Side-chain swaps in a minibinder against UPF0225 protein JT06_04395

The starting design is a 74-residue minibinder that sets two helices against its target, UPF0225 protein JT06_04395 from Desulfobulbaceae. All structures and binding outcomes here are computer predictions, not measurements.

Target: MADGRAAEPAPCPCGSGGTYTACCRPLITGEIVAGSALALMRSRYCAYCLGETDYILSTWAPATRPAAIGPEQAKVRWLGLEIHGCREGTENDDRGEVEFSATYRVDGHCFTLRETSRFIRSAGRWFYLDGTCGTTRAKPARNKPCPCGSGKKYKHCCHR

Starting design: QDLADRIIDRFIERFSSEFSNGEFHFILFKFISFLNRAVEKKGGEEFLEELLKKIDELSPEEVVERLKEWLENQ

The two are predicted to dock like this:
């Protein structure tokens, strides 16, 4: 137990393996800009987890940006993110694609979104453009590891 | 399979491919919220069975609006 020391940094919700403060927080706070489409995608996922709606909207390309994030978004508990692949989207590119799955819970129902998202870079900054997606119901098993990656069983973690 | 699960599955099957820009999540979230409220009301199961029969003829916005209107009349 650390006397007067900071608590151990939380893992980044994006599943990168880093801590939130080292991974996505600097992007969400505006300290740095995303260097790749993948980095932007991960930061936007974290922003959804944390309710950072201004960041979500400001990183959406103006041409496709919704007017607002609906209030129902606050009812969503994001359970995990898995990156399946990327096409382009490096610091030398102006376009990129990221394919991912995200699992979430809304009012007692779990779903997995699988999306191929497109990103564009404009004036040195990456923006989410749009995506094609499918959604399926998910039923995380109570006694299996939680999809959030905590190492706890689902019934002792995100199911509560 | 309970009625709520059946309607959710059909809504996803019917509509999830029609959206881009990640917009499906927003209408799904609204749909789930109204659906759960309808399931809890007297007469809700009958209404939802009728909605399920017609879902192939409706847009996702029309499904949500029918739920909302039904709830407002209870």
């Amino acid at each position: 137990m650390a006397d007067g020391r900071a608590a151990e940094p939380a893992p980044c919700p994006c599943g990168s393996g880093g801590t939130y403060t080292a991974c996505c927080r600097p992007l969400i706070t505006g300290e740095i800009v995303a260097g790749s489409a993948l980095a932007l995608m991960r930061s936007r996922y974290c922003a959804y987890c944390l309710g950072e709606t201004d960041y979500i909207l400001s990183t959406w390309a103006p041409a496709t940006r919704p007017a607002a994030i609906g209030p129902e978004q606050a009812k969503v508990r994001w359970l995990g993110l898995e990156i399946h692949g990327c096409r382009e989207g490096t610091e030398n590119d102006d376009r990129g694609e990221v394919e991912f799955s995200a699992t979430y819970r809304v009012d007692g129902h779990c779903f997995t979104l699988r999306e191929t998202s497109r990103f564009i870079r404009s004036a040195g900054r990456w923006f989410y453009l749009d995506g094609t997606c499918g959604t399926t119901r998910a039923k995380p098993a109570r006694n299996k590891p939680c999809p959030c990656g905590s190492g706890k069983k689902y019934k002792h973690c995100c199911h509560r | 399979q309970d009625l709520a699960d059946r309607i959710i599955d059909r809504f996803i099957e019917r509509f999830s491919s029609e959206f881009s820009n990640g917009e499906f999540h927003f209408i799904l979230f609204k749909f789930i919220s109204f659906l759960n409220r309808a399931v809890e009301k007297k007469g809700g199961e009958e209404f939802l069975e009728e909605l399920l029969k017609k879902i192939d003829e409706l847009s996702p916005e029309e499904v949500v609006e029918r739920l909302k209107e039904w709830l407002e009349n209870q």

On binder helix 1, Asp5 and Asp9 form salt bridges with target Arg137, while Ile8 and Ile12 rest on target Phe111. Helix 2 lays Phe29 and Ile32 across the target's Tyr104, Val106 and Phe111 patch.

Each variant is made from, and compared with, the parent sequence, meaning the best design so far. Residues named here belong to the binder up to number 36, and to the target above that.

1. What does Ile8Val+Phe29Arg+Ile32Val do to binding strength? Both isoleucines touch target Phe111, and Phe29 contacts Val76, Tyr104 and Val106. Prediction: Binding strength decreases sharply. No reliable pose emerges; trimming hydrophobic side chains while adding charge probably spoils the fit to this nonpolar patch.

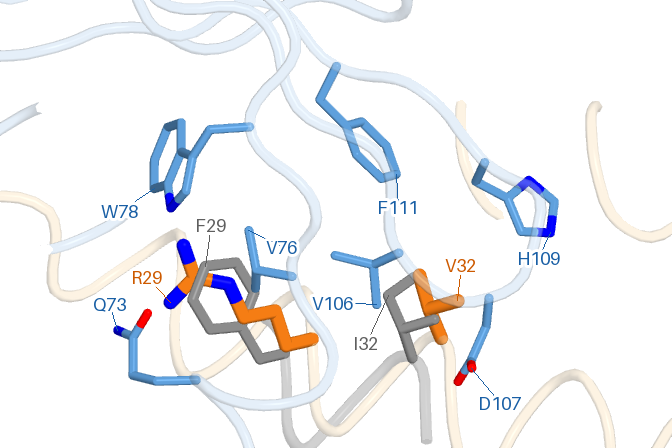
Phe29Arg+Ile32Val near target Val76, Val106 and Phe111, with old side chains gray, new ones orange and target residues blue. Dashes in these pictures mark polar contacts in a single prediction; some don't hold up in repeat predictions, and the text doesn't count them.

2. Would Asp5Met+Asp9Phe+Lys30Arg bind less well than the parent sequence? Both aspartates pair with target Arg137, and Lys30 touches Glu72. Prediction: Yes, far less well. The binder's placement is uncertain, but removing both acidic partners of Arg137 is a plausible cause.

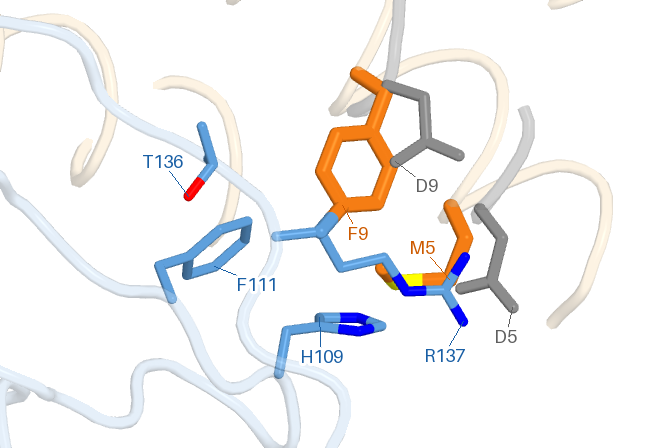
Asp5Met+Asp9Phe near target Phe111 and Arg137.

3. In which direction does Asp5Tyr+Asn21Ala push binding? Asp5 pairs with target Arg137; loop residue Asn21 touches Asp130 and shares a backbone hydrogen bond with Gly131. Prediction: Downward. Without a dependable pose, the contacts cannot show which swap is responsible.

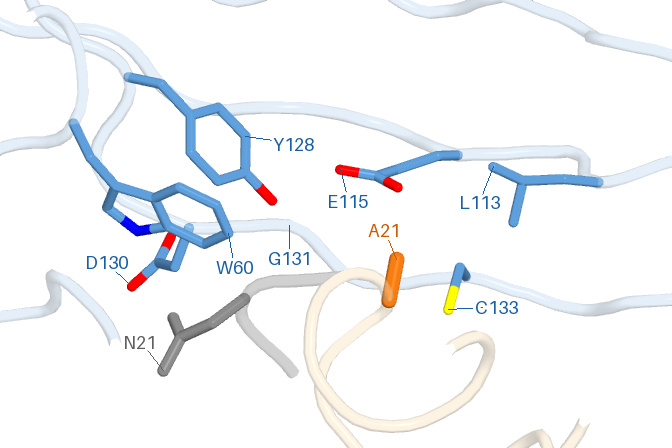
Asn21Ala, overlaid on the parent's pose, near target Asp130 and Gly131.

4. How does Ser16Gly+Phe19Met+Phe26Asn affect recognition of the target? Ser16 and Phe19, late in helix 1, graze target Cys133, while Phe26 in helix 2 rests on Ile69. Prediction: Recognition improves, and this becomes the parent sequence. Gly16 makes a backbone hydrogen bond with Thr135, and Asn21 gains a bond to Glu115; Met19 and Asn26 make little contact. Glycine may let the helix approach the target strand, though its contribution is not isolated.

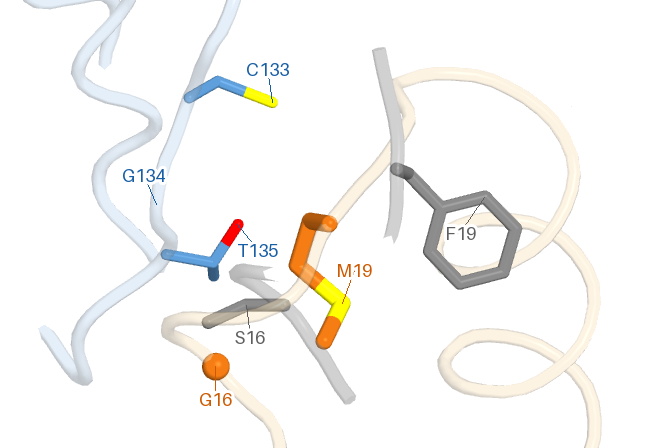
Ser16Gly+Phe19Met beside target Cys133, Gly134 and Thr135.

5. Is it true that His25Phe+Leu28Phe+Phe29Val binds more poorly? His25 hydrogen-bonds to target Tyr104, Leu28 touches Phe111, and Phe29 covers Val76, Tyr104 and Val106. Prediction: No, it binds more strongly and is carried forward. Phe25 reaches Val76, Trp78 and Tyr104, Phe28 spans Tyr104 and Phe111, and Val29 keeps Val76 and Val106. Better-distributed aromatic packing may outweigh the lost hydrogen bonds from Gly16 and Asn21.

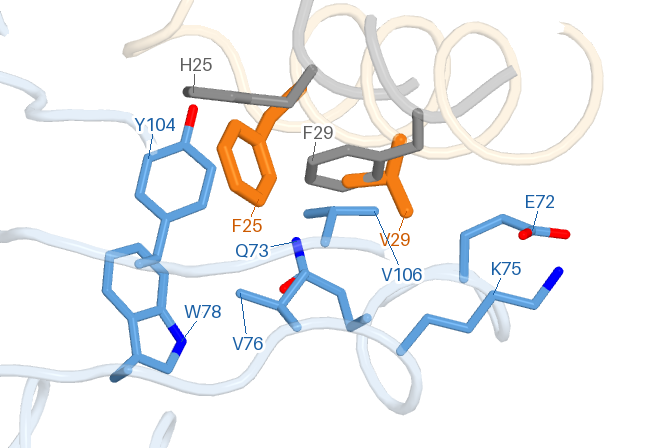
His25Phe+Phe29Val near target Val76, Trp78, Tyr104 and Val106.

6. What impact does Ile8Ser+Met19Gln+Lys30Leu have on binding strength? Ile8 sits against target His109, Phe111 and Arg137, Met19 brushes Cys133, and Lys30 touches Glu72. Prediction: Binding strength falls steeply. Ser8 hydrogen-bonds to Arg137, Gln19 bonds backbone to backbone with Cys133, and Leu30 still touches Glu72. These gains probably cannot repay the loss of Ile8's packing and helix 2's bonds to Asp107.

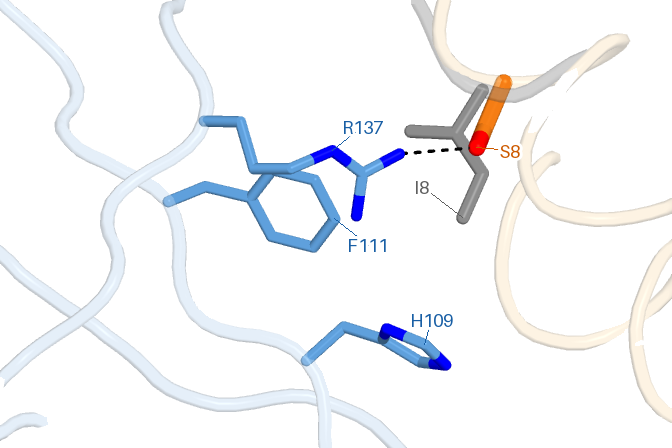
Ile8Ser beside target His109, Phe111 and Arg137.

7. Would Ser20Asn+Gly22Pro bind less well than the parent sequence? Loop residue Ser20 touches target Cys133 and bonds to the Gly131 backbone; Gly22, early in helix 2, skims Trp60. Prediction: No, it would bind far better, and it becomes the parent sequence. Asn20 keeps those contacts and adds a hydrogen bond to Glu115, while Pro22 nestles against Trp60, Pro66 and Ile69. The amide's longer reach and proline's rigid, nonpolar ring may both help.

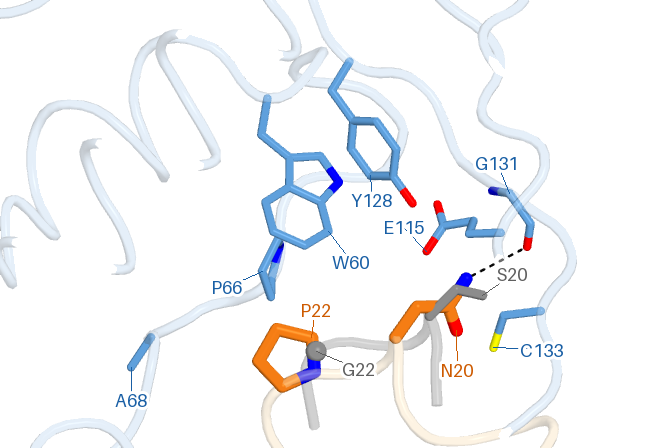
Ser20Asn+Gly22Pro near target Trp60, Pro66, Glu115 and Gly131.

8. Which way does Ile8Leu+Asn20Val+Phe28Asp move binding? Ile8 and Phe28 both touch target Phe111, and Asn20 bonds to Glu115 and Gly131. Prediction: Steeply downward. No trustworthy pose results. Valine's side chain cannot hydrogen-bond and aspartate brings charge to an aromatic patch, so either could be costly.

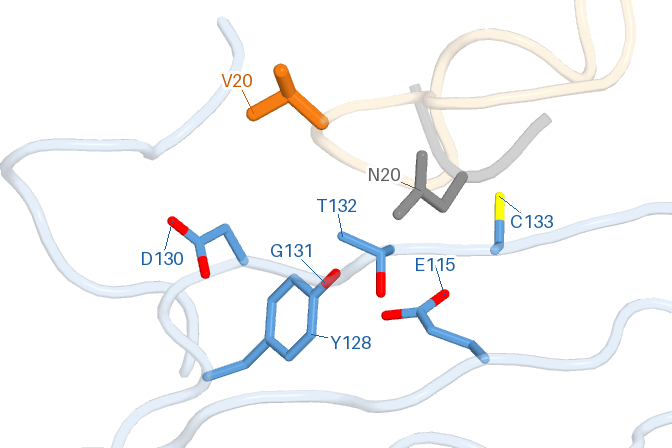
Asn20Val, overlaid on the parent's pose, near target Glu115 and Gly131.

9. How does recognition respond to Asp5Asn+Phe25Leu+Val29Ile? Asp5 pairs with target Arg137, Phe25 touches Gln73, Val76 and Tyr104, and Val29 meets Glu72, Lys75 and Val106. Prediction: Recognition looks essentially the same, so the parent stays. Asn5 hydrogen-bonds to Arg137, Leu25 keeps only Tyr104, and Ile29 adds Val76, perhaps offsetting the missing ring.

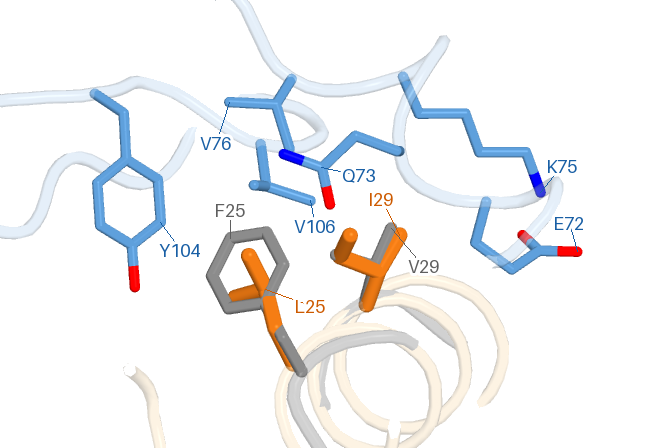
Phe25Leu+Val29Ile near target Val76, Tyr104 and Val106.

10. Is Asp5Ser+Phe25Leu+Val29Thr a poorer binder than the parent sequence? The outgoing residues contact target Arg137, Tyr104 and Val106, respectively. Prediction: No, binding is comparable, and the parent is kept. Ser5 hydrogen-bonds to Arg137, Leu25 touches Val76 and Tyr104, and Thr29 preserves valine's contacts, probably because it shares that branched shape.

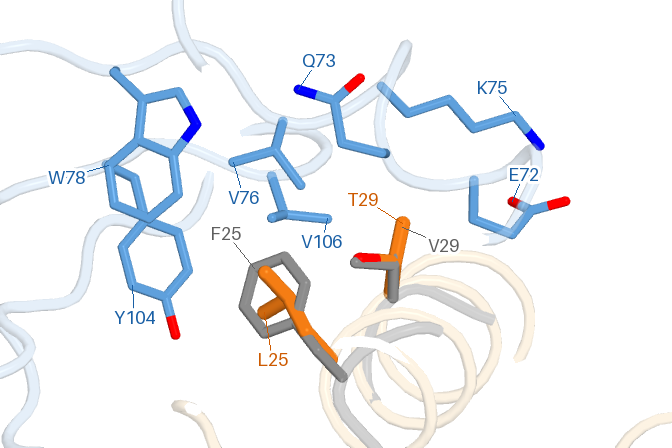
Phe25Leu+Val29Thr near target Glu72, Lys75 and Tyr104.

11. What happens to binding strength with Asp5Tyr+Glu18Met+Pro22Trp? Asp5 pairs with target Arg137, Glu18 grazes Cys133, and Pro22 rests on Trp60, Pro66 and Ile69. Prediction: Binding strength decreases greatly. Tyr5 lies against His109 and Arg137 without a salt bridge, and Met18 makes no lasting contact. Trp22 keeps proline's partners and adds Gln73, but its bulk may shift the loop, since Asn20 loses Glu115.

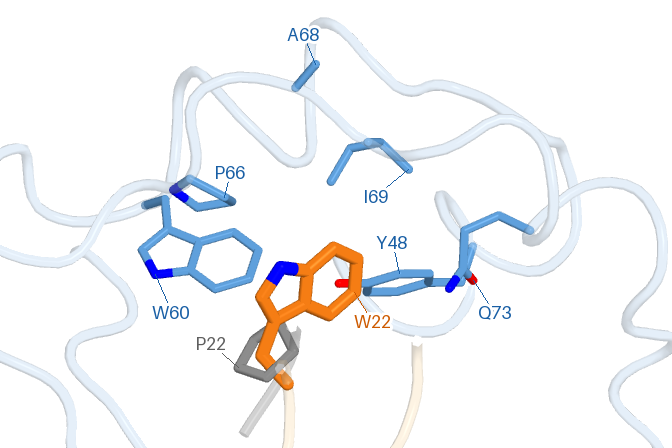
Pro22Trp, with the parent overlaid, near target Trp60, Pro66 and Ile69.

12. Would Asp5Glu+Met19Glu+Phe25Trp bind less well? Asp5 pairs with target Arg137, Met19 now rests on Thr135, and Phe25 touches Gln73, Val76 and Tyr104. Prediction: Yes, much less well. Glu5 touches Arg137 without a salt bridge, Glu19 only brushes Thr132, and Trp25 trades Gln73 for Trp78. Asn20 again loses Glu115, suggesting that disrupted polar anchors contribute.

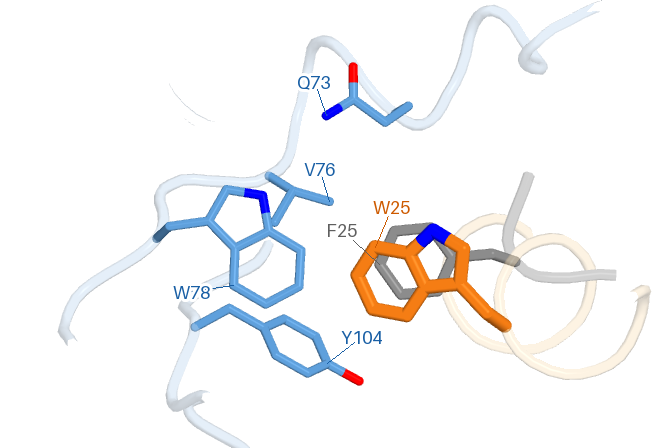
Phe25Trp beside target Gln73, Val76, Trp78 and Tyr104.

13. Where does Asn26Ser+Lys30Ala+Ser33Ile push binding? Asn26 bonds to the backbone of target Glu72, Lys30 touches that residue, and Ser33 skims Lys75 and Asp107. Prediction: Nowhere much, and the parent stays. Ser26 touches Glu72 without the bond, Ala30 loses contact, and Ile33 leans on Lys75 and Asp107. These contacts may be minor, or the changes may cancel.

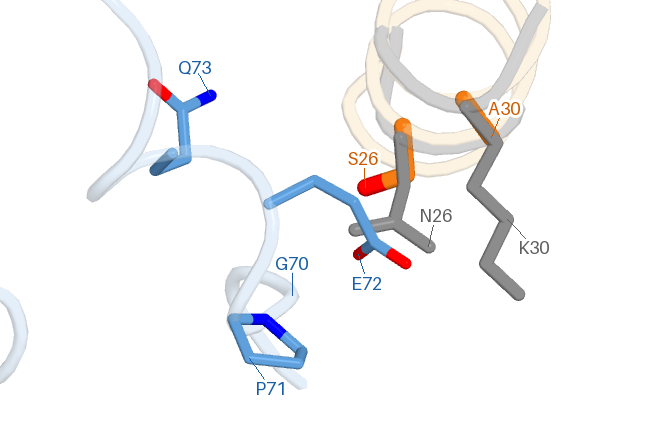
Asn26Ser+Lys30Ala near target Gly70 and Glu72.

14. What effect does Asp9Ala+Phe25Ile+Ile32Lys have on recognition? Asp9 pairs with target Arg137, Phe25 touches Tyr104, and Ile32 fits against Val106, His109 and Phe111. Prediction: Recognition suffers badly. The binder changes pose, with Ala9 out of contact, Ile25 on Leu38, Ile83 and Cys86, and Lys32 grazing Glu82. Losing a salt bridge and burying lysine would plausibly disfavor the original site.

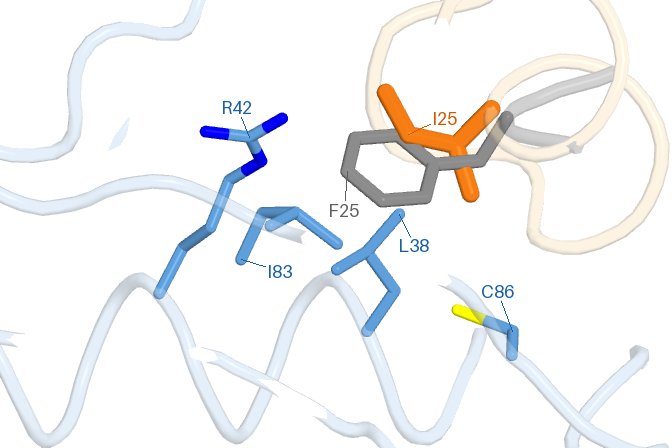
Phe25Ile, with the parent overlaid, near target Leu38, Ile83 and Cys86.

15. Is it true that Asp5Asn+Asp9Glu+Phe25Arg binds more poorly? Both aspartates pair with target Arg137, and Phe25 touches Gln73, Val76 and Tyr104. Prediction: No, binding is comparable, and the parent remains. Asn5 hydrogen-bonds to Arg137 while Glu9 scarcely reaches it, so the salt bridges appear replaceable. Arg25 bonds to Gln73 and lies along Trp78, perhaps compensating for the ring.

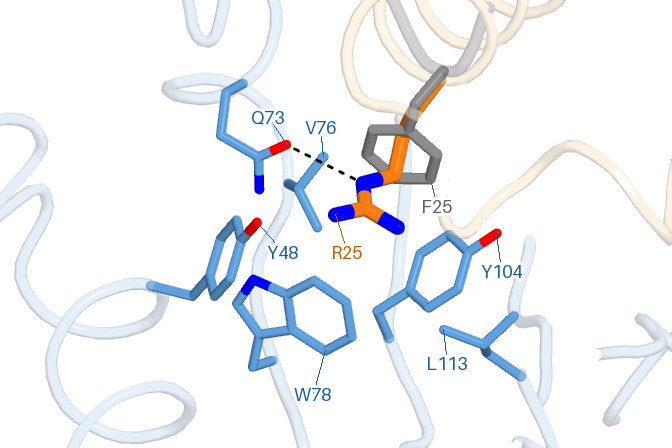
Phe25Arg near target Gln73, Trp78 and Tyr104.

16. How does Phe15Tyr+Ser17Asn+Lys30Ala affect binding strength? Phe15 has no stable target contact, Ser17 brushes Cys133, and Lys30 touches Glu72. Prediction: Binding strength is essentially unaffected, and the parent is kept. Tyr15 stays clear, Asn17 grazes Cys133 and Gly134, and Ala30 here touches Glu72, suggesting that these positions are peripheral.

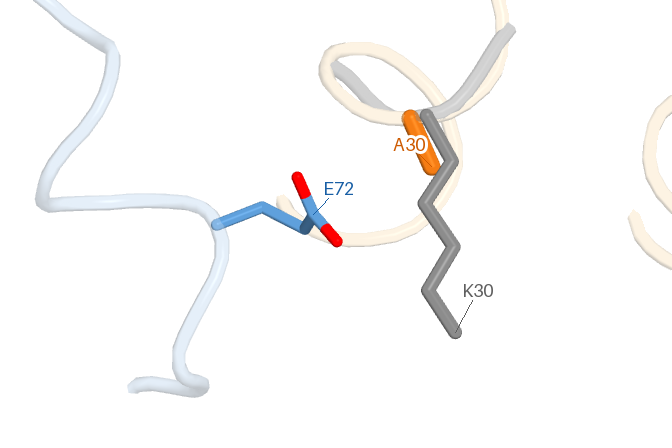
Lys30Ala beside target Glu72.

The best design is variant 7, predicted to bind far better than the start. It carries Ser16Gly+Phe19Met+Ser20Asn+Gly22Pro+His25Phe+Phe26Asn+Leu28Phe+Phe29Val.

Final design: QDLADRIIDRFIERFGSEMNNPEFFNIFVKFISFLNRAVEKKGGEEFLEELLKKIDELSPEEVVERLKEWLENQ

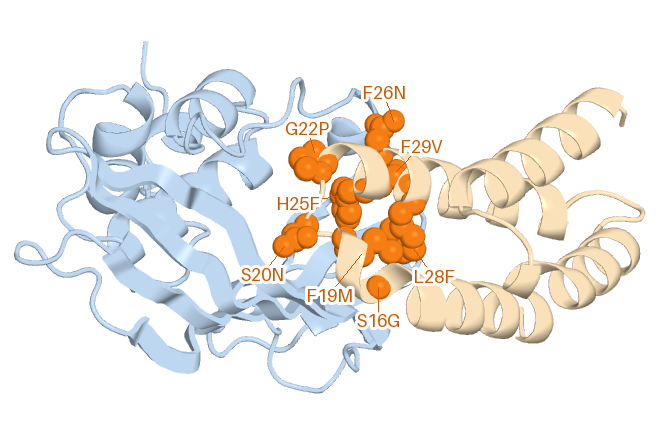
The final complex, with the target pale blue, the binder pale orange and side chains changed from the start as orange spheres.

The predictions favor hydrophobic side chains at binder positions 8, 28 and 32 around target Phe111, asparagine at 20 to bond with Glu115, and compact proline at 22 against Trp60, Pro66 and Ile69. They also favor glycine at 16 beside Thr135, and a short polar residue at 5 and an acid at 9 facing Arg137. Position 29 accepts valine, isoleucine or threonine, and 25 accepts phenylalanine, leucine or arginine, while 26, 30 and 33 allow some latitude.

They disfavor charge at 28, 29 or 32, serine at 8, tryptophan at 22, and large nonpolar residues facing Arg137. Because every variant combines swaps, each of these single-position preferences remains an inference.